# A nanobody against a plant DUF538 protein

A lone histidine stood on a strand at one side of the binding site, in a DUF538 domain-containing protein from Euphyllophyta. The site also took in a loop with neighbouring acidic residues, a helix bearing aliphatic side chains and a lysine, and a leucine near the C-terminus.

Target sequence: MAEREAEGAVVRKGQEGLKLAISLYEEFGLPLGLLPLEDVIEVGFVRSNGYMWILQEKKVVHKFKMIGKLVSYDTEITCYIENKRIKKLKGVKARELFIWTPCGEIFVDDPASGKTRFKAIGGLTVAFPAEAFALGQ

Starting nanobody: QWQLVESGGGLVQAGGSLRLSCTASGFTFDDYIFGWYRQTAGNEREWVAFILLDIATFYADSVKGRFTISRDNAKNTVYLQMNSLKPEDTAVYYCATVRGLNLNSLSWGQGTPVTVSS

This is the structural model for those sequences.
Amino acid sequence: MAEREAEGAVVRKGQEGLKLAISLYEEFGLPLGLLPLEDVIEVGFVRSNGYMWILQEKKVVHKFKMIGKLVSYDTEITCYIENKRIKKLKGVKARELFIWTPCGEIFVDDPASGKTRFKAIGGLTVAFPAEAFALGQ
Amino acid sequence: QWQLVESGGGLVQAGGSLRLSCTASGFTFDDYIFGWYRQTAGNEREWVAFILLDIATFYADSVKGRFTISRDNAKNTVYLQMNSLKPEDTAVYYCATVRGLNLNSLSWGQGTPVTVSS
Repeated sequence: MAEREAEGAVVRKGQEGLKLAISLYEEFGLPLGLLPLEDVIEVGFVRSNGYMWILQEKKVVHKFKMIGKLVSYDTEITCYIENKRIKKLKGVKARELFIWTPCGEIFVDDPASGKTRFKAIGGLTVAFPAEAFALGQ
Repeated sequence: QWQLVESGGGLVQAGGSLRLSCTASGFTFDDYIFGWYRQTAGNEREWVAFILLDIATFYADSVKGRFTISRDNAKNTVYLQMNSLKPEDTAVYYCATVRGLNLNSLSWGQGTPVTVSS
């Protein structure tokens, strides 16, 4: 909350918020398939430190077909974004068997590896093919 | 309730061009992203192109440089301009849309067949 009130925060509502989120992910080299947002209420960004928040009307559960994983996106998502990396992620969980595990960090490996990595809160990292998170897959 | 109606498909010689249209009826056309998919018999639908609101377009590698997606919000219409057509572009082409970016929730048109003869 205090981060949303930081000097220089850009805040956009509704579809202008969705446009901001798309533009930011493109700028920072983040796969757009990581944003299965639906009814966006608000998106904000603080350029000085990379803080980003997304408010949406309802929780979204999305299946990444290539890797067979369910990922949930809460009504409030917060993180810090930087080039090819999302840090201190809150509001995103991945399903393992019968348990939803919070994701704390996502980053795109160097292009030679072709991987996108997810780091759970608790430090475990799982790598997946980067194309699994490309838009249109 | 909205509908998507595709048109403009047909038979064309290799190297030729077609323009597909997708007209949407319903509320808030401007708030939706649109895409084109295509399907050959016995296969899953294949993504072709997306137009994300008024800010970005994306293309599958197989059509990049040959196909152009565009939208006319005043006419509630999305277009796919297909140039330098090849026999492997033969498919039923579907317009698809969603509000937001959750592509598991796409809504579809009825499809318009395209046949490219050699």

Every structure and outcome described here was computed, and none was measured. Residues are numbered sequentially along each chain, without an antibody numbering scheme. Each step made one swap in the incumbent, the best binder design up to that point.

## Where CDR2 and CDR3 met the target

The first step was N104V in CDR3, where the asparagine lay against target H62 and hydrogen-bonded to both that residue and the backbone of K63. The variant ranked lower. It could not be placed reliably on the target, plausibly because valine has no side-chain donor or acceptor to maintain those bonds.

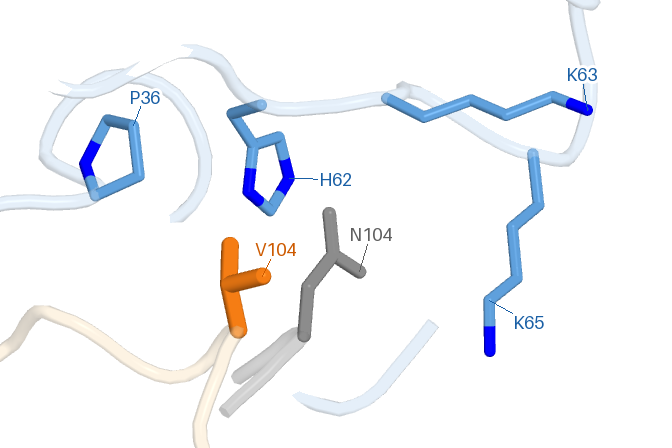
N104V overlaid on the earlier pose near target P36, H62, K63 and K65, with the old side chain gray, the new one orange and target residues blue. These views use one predicted model apiece and draw its polar contacts as dashes; the text counts only contacts that most of the models share.

In CDR2, L53P replaced a leucine that rested on L18 and K19 of the target helix. The design ranked far worse, and its binding geometry was uncertain. Proline probably removed useful hydrophobic surface while constraining the loop's backbone.

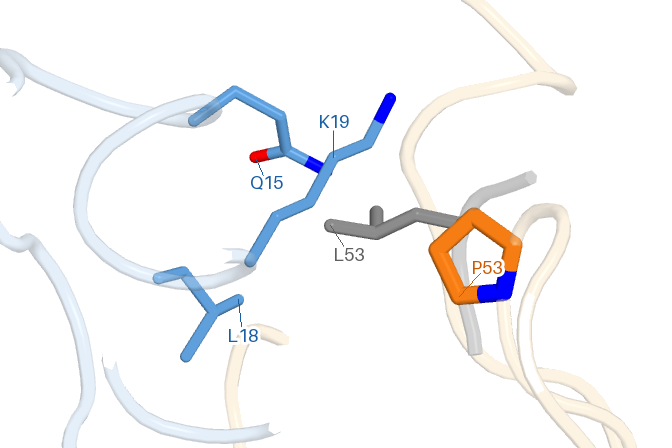
L53P beside target Q15, L18 and K19.

G100H added a side chain to a CDR3 glycine that only grazed target L18, L37 and E38. The swap was predicted to be harmful. No dependable pose emerged, but the loop may have needed glycine's small size or its unusual backbone freedom.

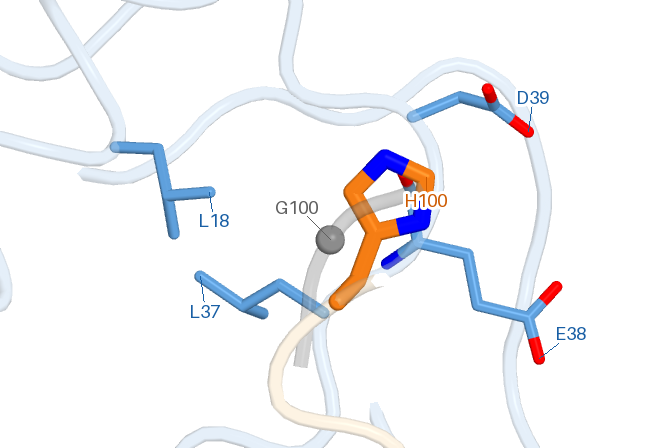
G100H with target L18, L37, E38 and D39.

Next door, binder R99 formed a salt bridge with target D39. With R99P, the nanobody was expected to be a much weaker binder. Its placement became doubtful, perhaps because proline both removed the positive charge and restricted the shape of CDR3.

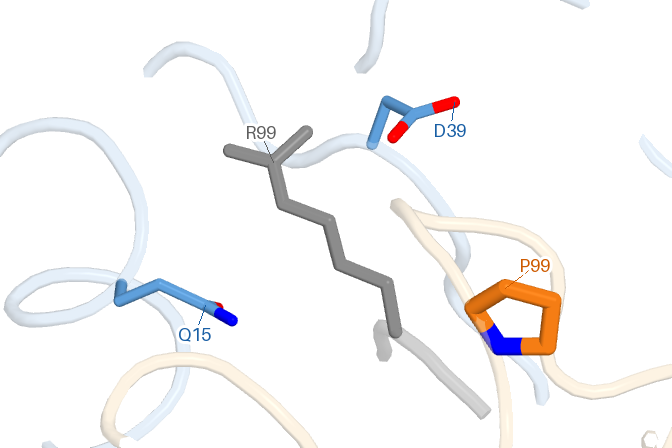
R99P superimposed on the earlier pose, with target Q15 and D39.

G100L returned to the glycine beside target L18, L37 and E38, this time with an aliphatic side chain. It ranked far below the starting design, which remained the incumbent. Again there was no trustworthy pose. Since histidine and leucine both did harm, space or backbone shape seemed to matter more than polarity.

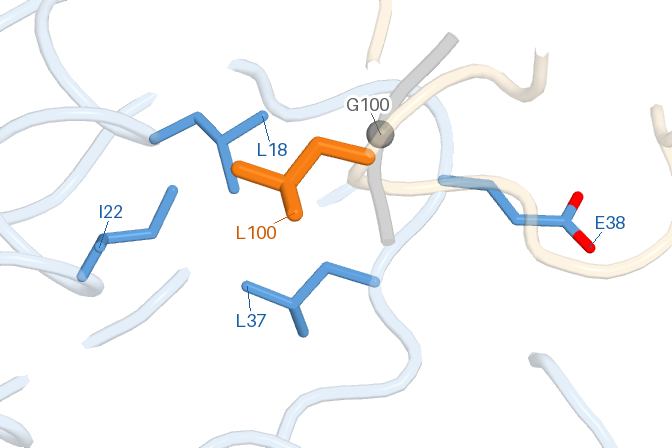
G100L laid onto the earlier pose among target L18, I22, L37 and E38.

L53F put an aromatic ring in place of the leucine on target L18 and K19. The modelled interface improved, and the variant became the incumbent. F53 kept those contacts and also reached target I22, although binder D54 lost its salt bridge to K19 in this model. Together with the proline result, this suggested that broad hydrophobic coverage of the helix was useful.

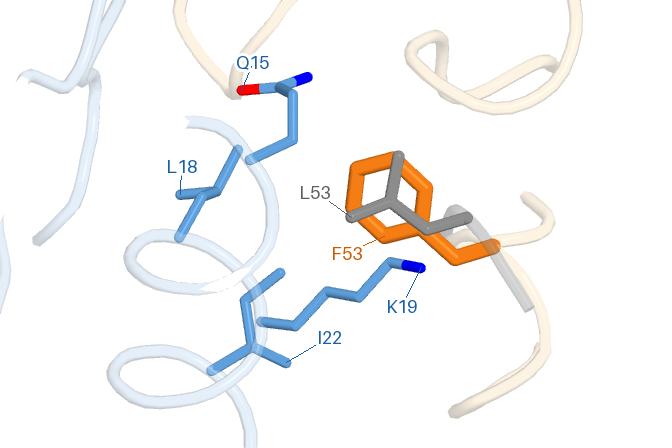
L53F against target Q15, L18, K19 and I22.

## CDR3 along the target's acidic loop

L101V shortened a leucine that nestled against target I22, L35 and L135 and shared a backbone hydrogen bond with L37. The variant ranked worse. Valine kept the bond and the L35 contact but exchanged I22 and L135 for L18 and P36. Elsewhere, binder L103 gained contact with target G136, while binder N102 lost its hydrogen bond to H62. The shorter, beta-branched residue may have seated the loop less favorably.

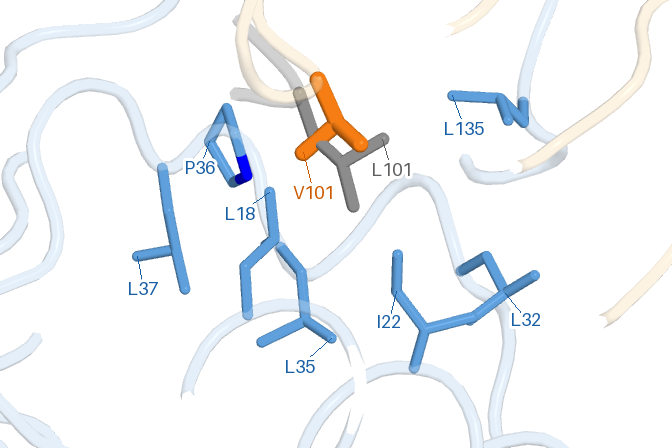
L101V among target L18, I22, L35, P36, L37 and L135.

Binder S105 only brushed target E38 before the swap S105N. The change was predicted to be helpful and was carried forward alongside L53F. N105 hydrogen-bonded to E38, probably because its amide could reach a carboxylate that lay too far from the serine hydroxyl.

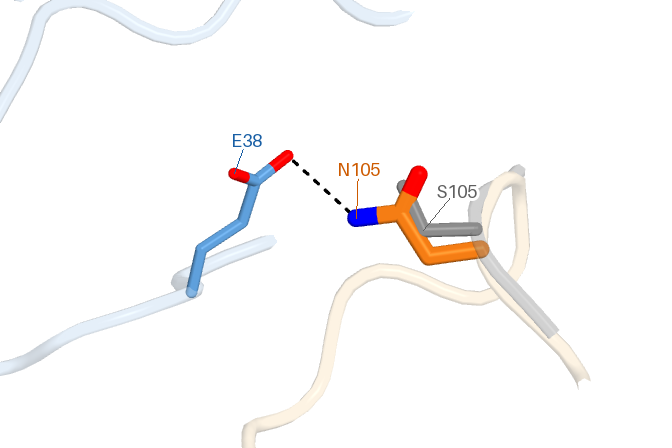
S105N next to target E38.

L101Y replaced the leucine that, in the new incumbent, touched target L18, I22 and L35 and retained its backbone bond to L37. This design ranked far lower. It had no reliable pose to inspect, but a rigid ring with a polar tip was probably a poor fit for that aliphatic patch.

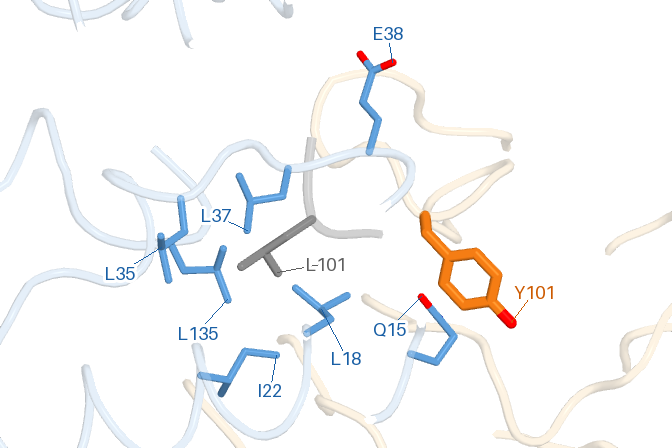
L101Y overlaid on the earlier pose near target L18, I22, L35, L37 and L135.

## CDR2 and the target's C-terminal leucine

L52W enlarged a binder residue lying against target I22 and L135. The modelled interface deteriorated. Tryptophan kept both partners and added L32, but binder F50 lost contact with target L135 and G136. Binder W47 now touched L135, and the backbone hydrogen bond to target Q15 passed from binder D31 to D30. The bulky indole may have disturbed more useful packing than it supplied.

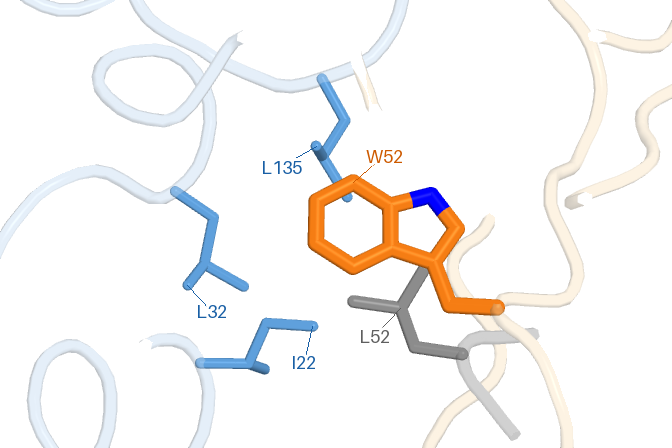
L52W with target I22, L32 and L135.

At binder position 58, a phenylalanine leaned on target E26, L32 and L135. F58M ranked higher and joined L53F+S105N in the incumbent. Methionine retained only the L135 contact, while binder F53 gained one with target Q15. The contacts alone did not explain the gain, though a flexible side chain might have let CDR2 settle better against the helix.

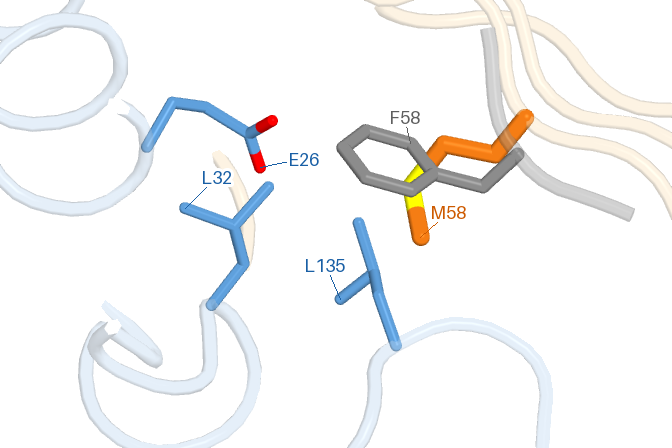
F58M beside target E26, L32 and L135.

## The centre of CDR3

R99K exchanged the arginine paired with target D39 for another cation. The swap was predicted to be harmless but offered no advantage, so the incumbent kept arginine. Lysine preserved the salt bridge, suggesting that a positive charge on a flexible chain was sufficient, something proline could not offer.

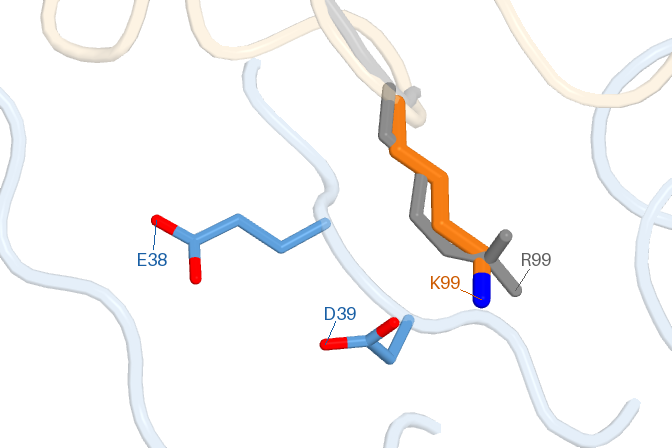
R99K near target E38 and D39.

L101M placed an unbranched chain where leucine was touching target I22, L35 and L135. The ranking was essentially unchanged, and leucine stayed. Methionine contacted L18, I22 and L135 and preserved the backbone bond to L37. The position appeared to suit a hydrophobic residue with more reach than valine and less bulk than tyrosine.

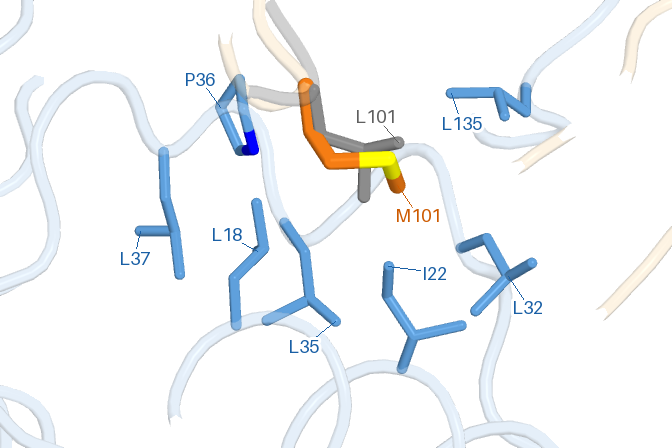
L101M among target L18, I22, L35, L37 and L135.

N102G removed a side chain from a residue that lay against target P36 and E38 and hydrogen-bonded to E38 and H62. The modelled interface deteriorated sharply. Glycine merely skimmed the target, binder R99 and D54 lost their salt bridges, and binder L101 parted from target L35. A new hydrogen bond from binder N104 to E38 did not compensate. Such widespread changes suggested that N102 helped position the whole binding surface.

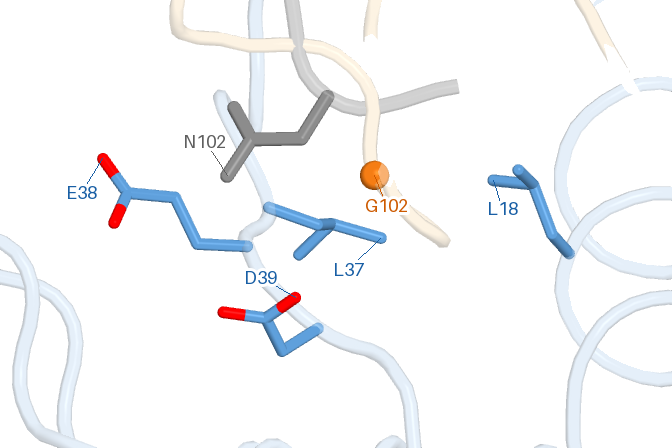
N102G with the old binder laid onto the new pose, near target L18, L37, E38 and D39.

## The flanks of the interface

In CDR2, I55Y replaced an isoleucine resting on target K19 and I22. The variant was expected to be a weaker binder and was not retained. Tyrosine found no consistent partner, binder L52 lost target L135, and binder D54 lost its bridge to K19, although binder L103 gained target G136. The ring probably could not fit where the compact isoleucine had sat.

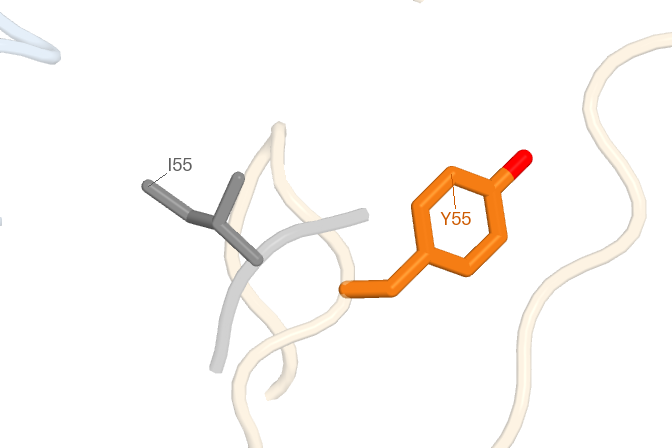
I55Y with the old binder laid onto the new pose and no target residue near enough to be drawn.

N105S restored the starting serine in place of the asparagine bonded to target E38. The reversal ranked lower, so asparagine stayed. Serine scarcely reached E38, binder F53 lost target Q15 as binder R99 gained it, and the bridge from binder D54 to target K19 disappeared. This supported the inference that the amide's hydrogen bond was useful, now with M58 also present.

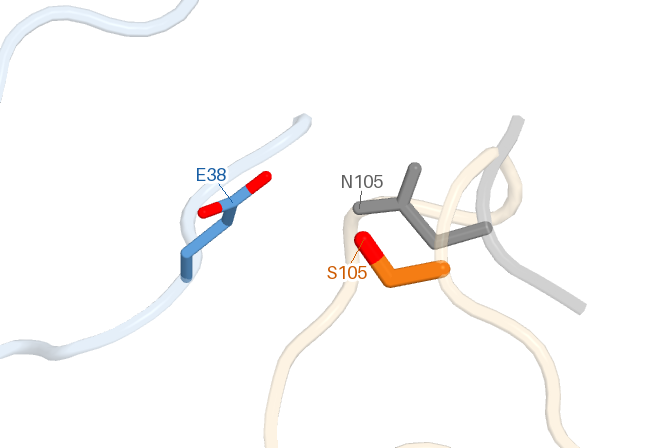
N105S beside target E38.

## The interface as a whole

The best design carried L53F+F58M+S105N. It ranked far better than the start, and its interface was predicted with moderate confidence.

Final nanobody: QWQLVESGGGLVQAGGSLRLSCTASGFTFDDYIFGWYRQTAGNEREWVAFILFDIATMYADSVKGRFTISRDNAKNTVYLQMNSLKPEDTAVYYCATVRGLNLNNLSWGQGTPVTVSS

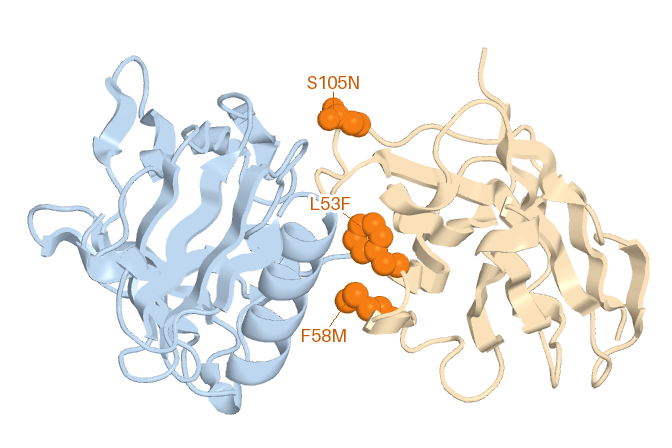
The final complex, with the target pale blue, the binder pale orange and side chains that differ from the start as orange spheres.

Over the target's helix and C-terminal leucine, the predictions favored hydrophobic side chains of well-matched size. In the binder, that meant phenylalanine at 53 across target L18, K19 and I22, compact aliphatic residues at 52 and 55, and methionine at 58 against target L135. Position 101 accepted leucine or methionine, with its backbone bonded to target L37.

Along the polar part of the site, they favored arginine or lysine at binder position 99 opposite target D39, and asparagines at 102, 104 and 105 to hydrogen-bond with target E38, H62 and the K63 backbone. Binder position 100 was best left as glycine. The predictions argued against proline at 53 or 99, large aromatics at 52, 55 or 101, valine at 101, and the loss of those CDR3 amides.